Q: The target is a thioredoxin domain-containing protein from the nematode family Panagrolaimidae, with this sequence: MSFFRSAASGVRSLFSATRGTTPPRVSTPPTIQKQTRRYCDEAPEHKIICIEDYDQFRDAVLNSSYPVLVAFHADWSGPCQMYIPRVENAAMHYDLLTVAKVNIDYCSDVAQEYGVENVPTLISFNHGEEISRSEGVLEEDNLYNLCEHIIEHVHQ

The starting design is a two-helix minibinder: SERERRIRYLREEIALGEEVADDLKAIMMGYWNNGNSVPKFLQRWRREVHRELKKTRRQLREALQ

A model of the two together, with the target as the first chain:
């Protein structure tokens, strides 16, 4: 029995246990948000990055010449839907700051290595070293304070 | 041929895995929509499904080369 056949059986049992609605028969749920690359028009190519595997994480985050704010998220998380765009927007005010988005389901190896089990979570990096982390949704003022802190760390 | 059978098998496995991942997402969104926290075992399970999908997609790419 393949992994996916066993998993499909388990999911069917779970639907019965949850007494939940059967999900729609679409390969993708109604779009939460198609990510548009609008920030690329004014920002360097390294400004907003979607991380899809560990090799890309290493190259874009650990080997970056710029400080990187890593945003861990999931497409099933409502808070992430509103928060991640706000993180991107705040970071756009800081020329040196890169945002790297990591989906914890697609990049579970990255999430596991840094012990990220709750989303949203922000972890800031400079020259491959973690500077700080923040779990949950930050209020806008605190989000800007975080960005300022990262930039001050780099200049020192 | 044996190569063609392997490719067909891998494509069917990927399609099933994608369906499972979508079903898990719908269950997890159900918890959130009802004001409940998403159980950790569902989160781990969906991550495992995606990890297996990544491996299977790699195998398909190799079989096509």
């Amino acid at each position: 029995m393949s992994f996916f056949r066993s998993a499909a059986s388990g999911v069917r049992s779970l639907f019965s246990a949850t007494r939940g609605t059967t999900p729609p028969r679409v390969s993708t749920p109604p779009t939460i948000q198609k990510q548009t690359r609008r920030y690329c028009d004014e920002a360097p190519e390294h400004k907003i990055i979607c991380i899809e595997d560990y090799d890309q994480f290493r190259d874009a985050v650990l080997n970056s010449s710029y400080p990187v704010l890593v945003a861990f998220h999931a497409d099933w998380s409502g808070p992430c839907q509103m928060y991640i765009p706000r993180v991107e927007n705040a970071a756009m005010h800081y020329d040196l700051l890169t945002v790297a988005k990591v989906n914890i389901d697609y990049c579970s190896d990255v999430a596991q290595e840094y012990g990220v089990e709750n989303v949203p979570t922000l972890i800031s990096f400079n020259h491959g070293e973690e500077i700080s982390r923040s779990e949950g949704v930050l209020e806008e003022d605190n989000l800007y304070n975080l960005c300022e802190h990262i930039i001050e760390h780099v200049h020192q | 041929s044996e190569r063609e059978r392997r490719i067909r098998y891998l494509r069917e496995e990927i399609a099933l895995g994608e369906e499972v991942a979508d079903d898990l997402k719908a269950i997890m969104m159900g918890y959130w929509n009802n004001g409940n926290s998403v159980p950790k075992f569902l989160q781990r399970w969906r991550r495992e499904v995606h990890r297996e999908l990544k491996k299977t997609r790699r195998q398909l790419r190799e079989a096509l080369q």

What is the site like?

A: It includes the target's largely hydrophobic helix from Phe3 to Phe15, a loop around Arg25, and stretches around Trp76 and Tyr106 that mix aromatic and acidic residues. All structures and binding effects here are computed predictions, not measurements.

Q: The starting design has no reliable pose, so its contacts are unknown. Is changing alanine 26 to leucine, in its first helix, a downgrade?

A: No, it is predicted to be a lateral move. The binder still has no settled placement, and Ala26 stays.

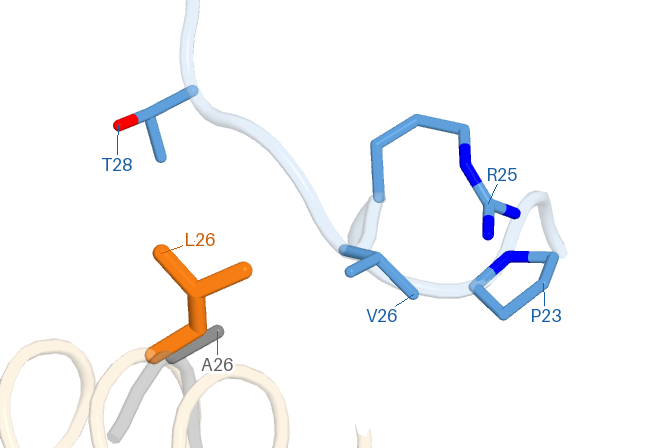
Alanine 26 to leucine, with the old side chain gray, the new one orange, and target residues including Arg25 and Val26 blue. These views use one predicted model apiece and draw its polar contacts as dashes; some don't hold up in repeat predictions, and the text doesn't count them.

Q: Would phenylalanine 41 to tyrosine, in the second helix, make a stronger or weaker candidate?

A: Neither; predicted binding seems equivalent. The pose remains uncertain with the added hydroxyl, and Phe41 stays.

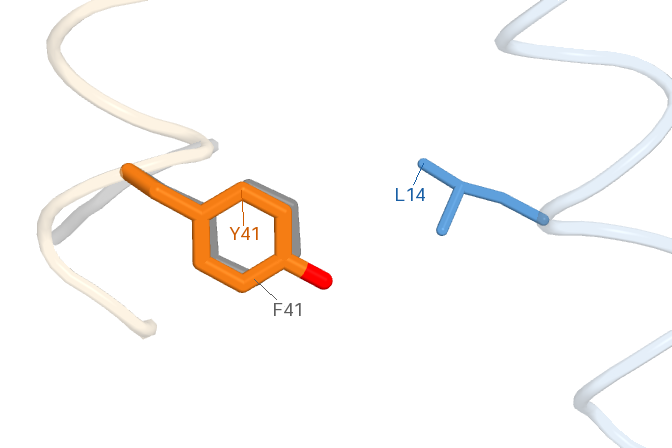
Phenylalanine 41 to tyrosine, with target Leu14.

Q: Is histidine 50 to methionine, also in the second helix, worth synthesizing for tighter binding?

A: Likely yes, as predicted binding improves. A credible pose emerges, with Met50 against target Asp105 and Tyr106. A flexible, nonpolar side chain probably suits that aromatic ring better than histidine does. This mutant becomes the parent sequence, on which substitutions now build.

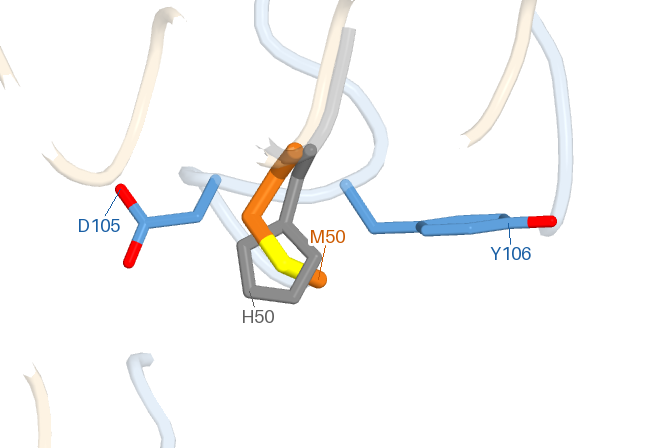
Histidine 50 to methionine, with target Asp105 and Tyr106.

Q: Nearby, binder Glu48 only grazes target Phe3. Is glutamate 48 to serine a downgrade?

A: No, the prediction is essentially level. Serine also just brushes that ring, suggesting a peripheral position. The parent sequence stands.

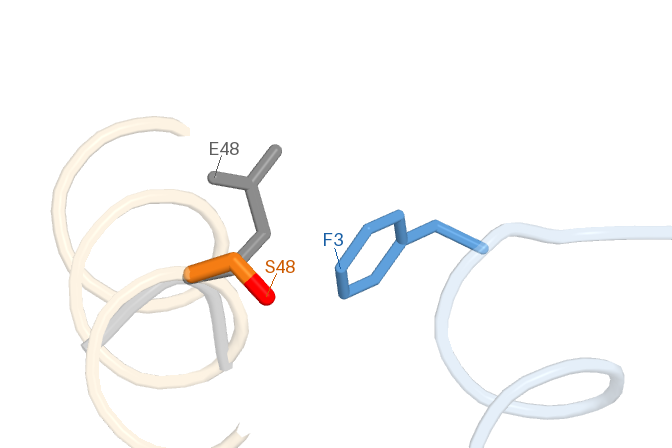
Glutamate 48 to serine, with target Phe3.

Q: In the first helix, Leu16 rests against target Phe4 and Arg5. Is leucine 16 to serine stronger or weaker?

A: Weaker, by prediction. Serine hardly reaches target Phe4, and although binder Val49 now meets that ring, this apparently cannot replace leucine's hydrophobic cover. Leu16 stays.

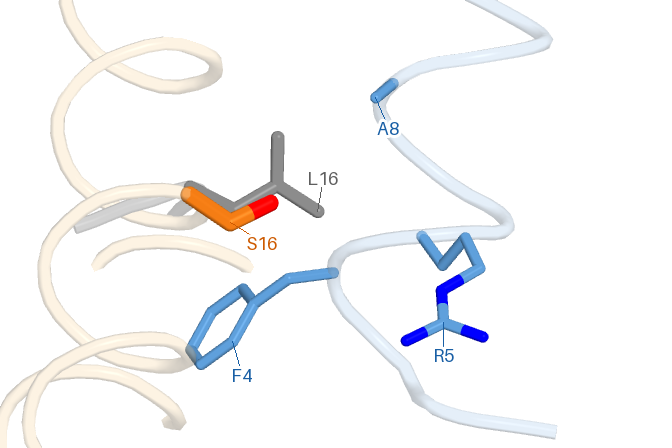
Leucine 16 to serine, with target Phe4, Arg5 and Ala8.

Q: Asn33, in the first helix, has no lasting contact, while Trp45, in the second, lies on target Ala7, Gly10 and Val11. Is asparagine 33 to alanine with tryptophan 45 to phenylalanine worth making?

A: Likely yes; tighter binding is expected. Ala33 meets target Val26, and Phe45 keeps target Ala7 and Val11. The new nonpolar contact may help, or the smaller ring may fit the target helix better, but their effects cannot be separated. Both join the parent sequence.

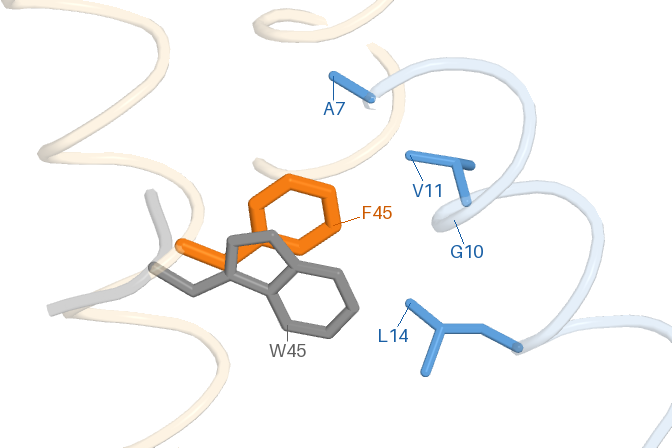
Tryptophan 45 to phenylalanine, with target Ala7, Gly10 and Val11.

Q: Binder Ala26 now skims target Arg25 and Val26. Should alanine 26 to valine count as a downgrade?

A: No, it is modelled as a sideways step. Valine only brushes target Pro24, so its extra bulk seems to bury little. Ala26 stays.

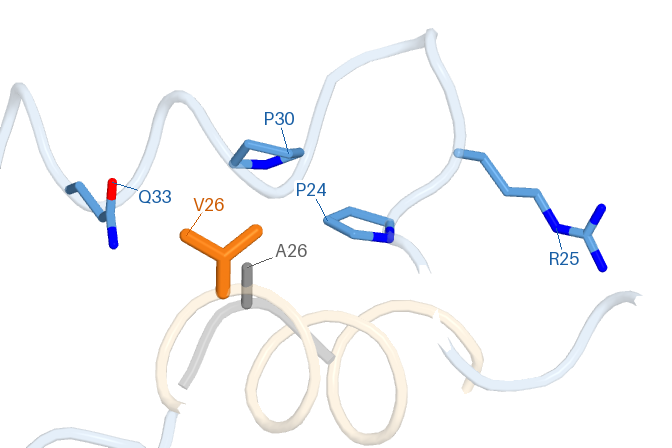
Alanine 26 to valine, with target Pro24 and Arg25.

Q: Binder Met50 sits against target Asp105 and Tyr106. Would methionine 50 to arginine strengthen or weaken binding?

A: Predicted binding is far weaker, and the pose becomes unreliable. Despite the neighboring aspartate, this spot seems to need nonpolar packing, which would also explain histidine's poorer showing. Met50 stays.

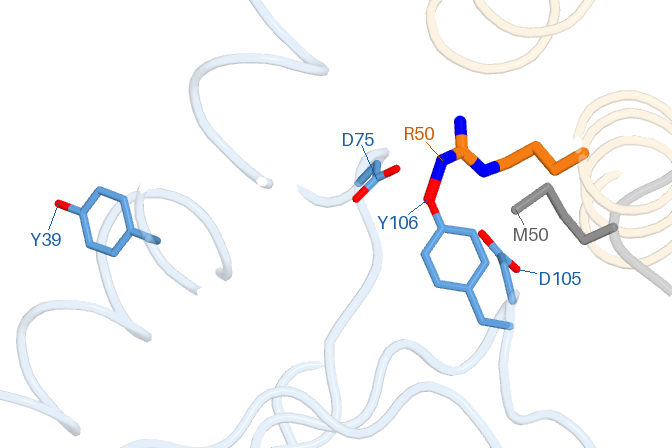
Methionine 50 to arginine, with target Asp75, Asp105 and Tyr106.

Q: In the first helix, Gly17 lightly touches target Phe4, and Gly30 grazes target Pro24 and Val26. Is glycine 17 to asparagine with glycine 30 to lysine worth synthesizing?

A: No, it is expected to bind much worse. No dependable pose remains. Larger side chains may crowd places where the helix approaches the target, though either substitution could be responsible. Both glycines stay.

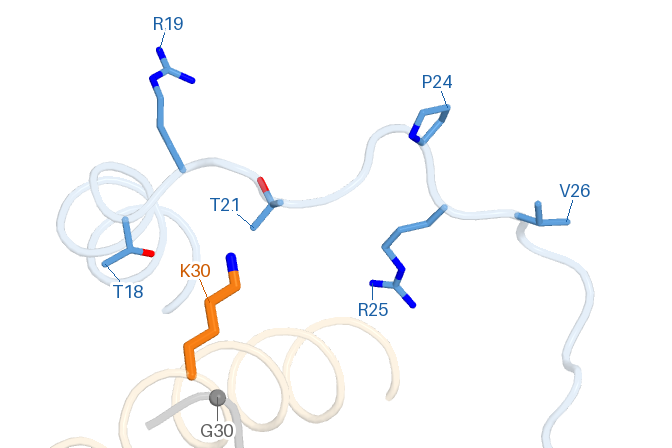
Glycine 30 to lysine, with target Pro24, Arg25 and Val26.

Q: First-helix Lys25 contacts target Asp75. Second-helix Arg47 touches target Ser108 and forms a salt bridge with target Asp105. Is lysine 25 to tryptophan with arginine 47 to lysine a downgrade?

A: Yes, a large predicted downgrade, with no trustworthy pose. Tryptophan removes a positive charge beside an aspartate, and lysine may not reproduce arginine's reach and hydrogen bonding. Either could matter, and neither is kept.

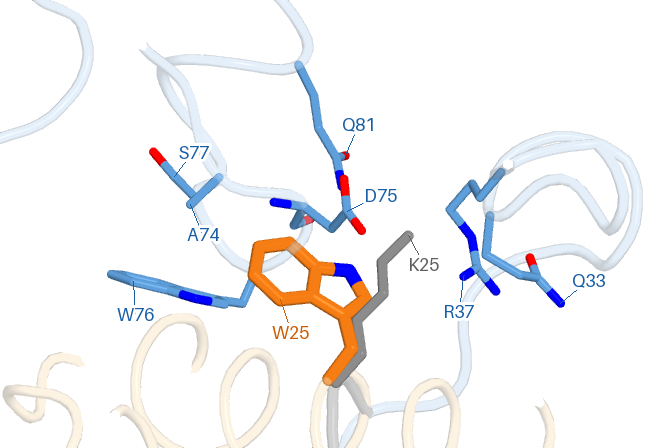
Lysine 25 to tryptophan, overlaid on the parent sequence's pose, with target Asp75 and Trp76.

Q: With binder Ala26 skimming target Arg25 and Val26 in this parent sequence, is alanine 26 to leucine now stronger or weaker?

A: Neither; it again computes as equivalent. Leucine makes only glancing contact with target Arg25. Alanine, valine and leucine fare alike, as might be expected at an interface's rim, and Ala26 remains.

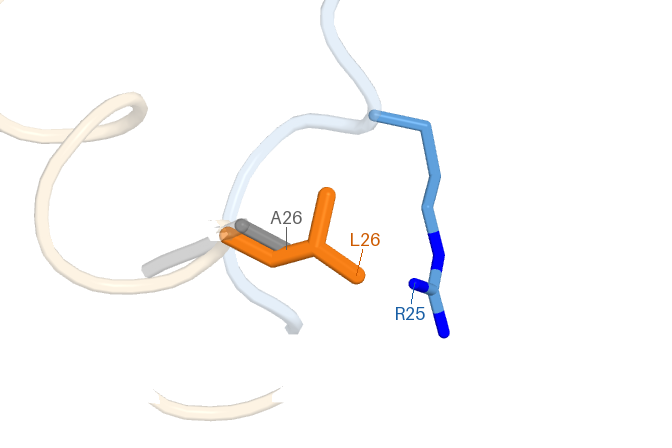
Alanine 26 to leucine, with target Arg25.

Q: First-helix Tyr31 leans on target Pro23, and binder Phe45 on target Ala7 and Val11. Is tyrosine 31 to arginine with phenylalanine 45 to tyrosine worth making?

A: No, it is predicted to bind worse. Arg31 finds no stable partner, Tyr45 keeps only target Ala7, and binder Met50 loses target Tyr106. Removing a ring from the proline or bringing a hydroxyl to a nonpolar patch could each be costly. Both substitutions are dropped.

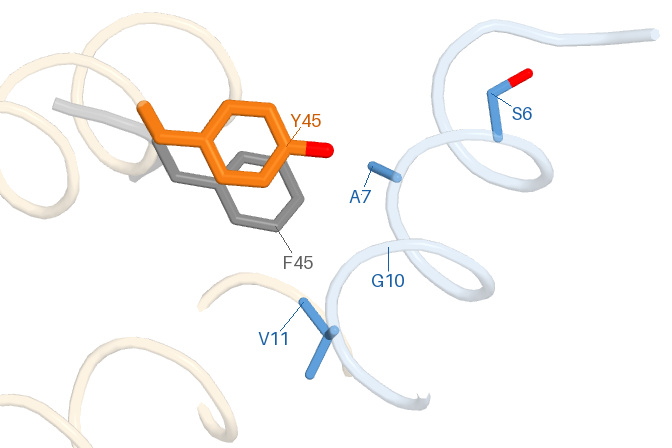
Phenylalanine 45 to tyrosine, with target Ala7 and Val11.

Q: Second-helix Arg46 forms a salt bridge with target Asp75. Is arginine 46 to tyrosine a downgrade?

A: No, a predicted upgrade. Tyr46 hydrogen-bonds to target Asp75 and nestles against that residue, Trp76 and Asp105. Binder Arg57 also gains a hydrogen bond to target Tyr106. The hydroxyl preserves a polar link while the ring adds packing, which probably outweighs the lost charge pair. This mutant becomes the parent sequence.

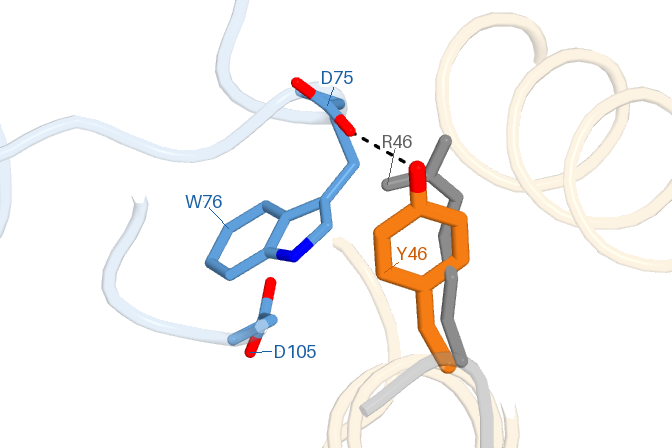
Arginine 46 to tyrosine, with target Asp75, Trp76 and Asp105.

Q: Next door, binder Arg47 lies against target Asp105 in a salt bridge. Is arginine 47 to tyrosine stronger or weaker?

A: Far weaker, the prediction suggests, and the binder loses its defined placement. Here the charge pair seems to matter in a way that a ring cannot replace. Arg47 stays.

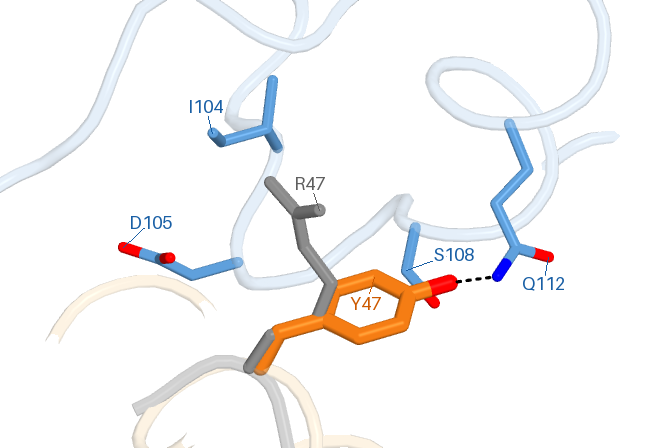
Arginine 47 to tyrosine, with target Asp105 and Ser108.

Q: Further along that helix, Thr56 just reaches target Phe4. Is threonine 56 to serine worth synthesizing?

A: Probably not; computed binding looks unchanged. Serine keeps the faint contact, so the methyl group seems dispensable. Binder Asp23 loses its packing with target Val11 at no evident cost. The parent sequence stands.

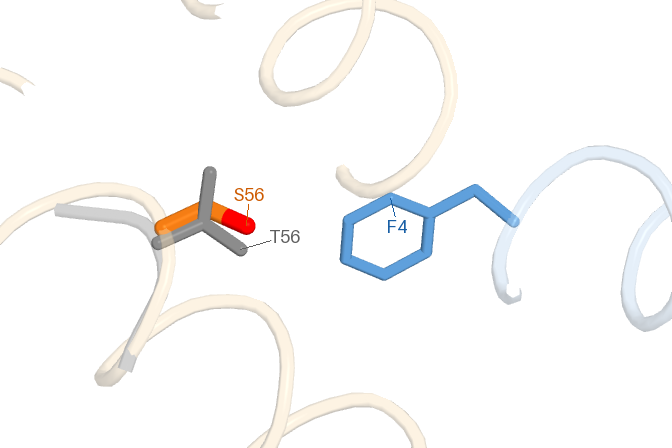
Threonine 56 to serine, with target Phe4.

Q: First-helix Trp32 covers target Gly78 and Pro79, while binder Phe45 meets target Ala7 and Val11. Is tryptophan 32 to tyrosine with phenylalanine 45 to serine a downgrade?

A: Yes, predicted binding falls sharply. Tyr32 keeps both partners and binder Arg47 gains target Ser108, but Ser45 has no persistent contact. Lost hydrophobic packing at position 45 is the likelier cause, though the pairing leaves that unproven. Neither is kept.

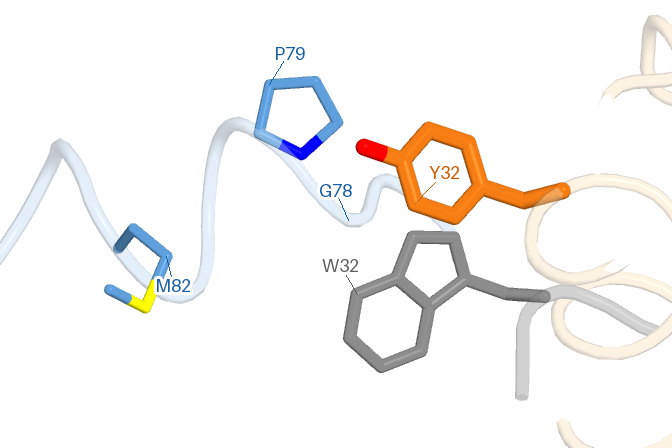
Tryptophan 32 to tyrosine, with target Gly78, Pro79 and Met82.

Q: First-helix Glu13 hydrogen-bonds to target Ser2 and touches target Phe4. Second-helix Lys54 hydrogen-bonds to the target backbone at Glu52 and Tyr106, and lies against target Asp53 and Tyr106. Is glutamate 13 to aspartate with lysine 54 to glutamate stronger or weaker?

A: Much weaker, as modelled. Asp13 retains its contacts, but Glu54 disengages. Binder Lys25 gains target Trp76, while binder Tyr46 loses its packing with target Asp75 and binder Arg57 its hydrogen bond to target Tyr106. The charge reversal is the main suspect, though not isolated, since glutamate cannot donate hydrogen bonds to backbone carbonyls and would face acidic neighbors. The parent sequence stands.

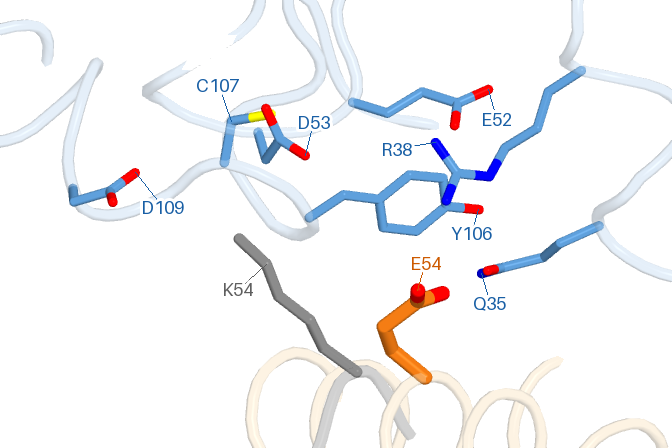
Lysine 54 to glutamate, with target Glu52, Asp53 and Tyr106.

Q: Which design is best overall?

A: The one combining histidine 50 to methionine, asparagine 33 to alanine, tryptophan 45 to phenylalanine and arginine 46 to tyrosine. It has a confidently modelled interface and is predicted to bind far better than the starting design.

Its sequence is: SERERRIRYLREEIALGEEVADDLKAIMMGYWANGNSVPKFLQRFYREVMRELKKTRRQLREALQ

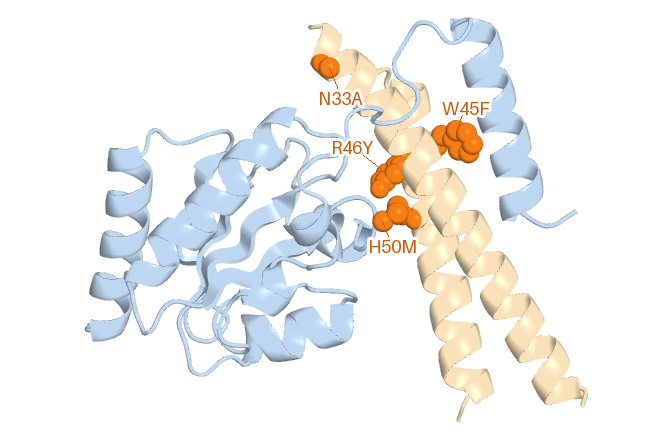
The whole final complex, with the target pale blue, the binder pale orange, and side chains that differ from the start as orange spheres.

Q: What does this target want from a binder?

A: The predictions favor hydrophobic cover for the target's N-terminal helix, with binder Leu16 on target Phe4 and, judging from paired substitutions, binder Phe45 on target Ala7 and Val11. Around target Asp75, Trp76, Asp105 and Tyr106, they favor a mixture on the binder: nonpolar methionine at 50, a hydrogen-bonding ring at 46, arginine at 47 and probably lysine at 54.

Binder positions 26, 48 and 56 tolerate the substitutions tried but gain nothing. The predictions argue against serine at 16, arginine or histidine at 50, and tyrosine at 47. Less certainly, because the substitutions come in pairs, they disfavor serine at 45, a negative charge at 54, and enlarging both glycines at 17 and 30. An acidic target neighbor does not by itself call for a positive charge, since the favored side chain also has to suit the surface around it.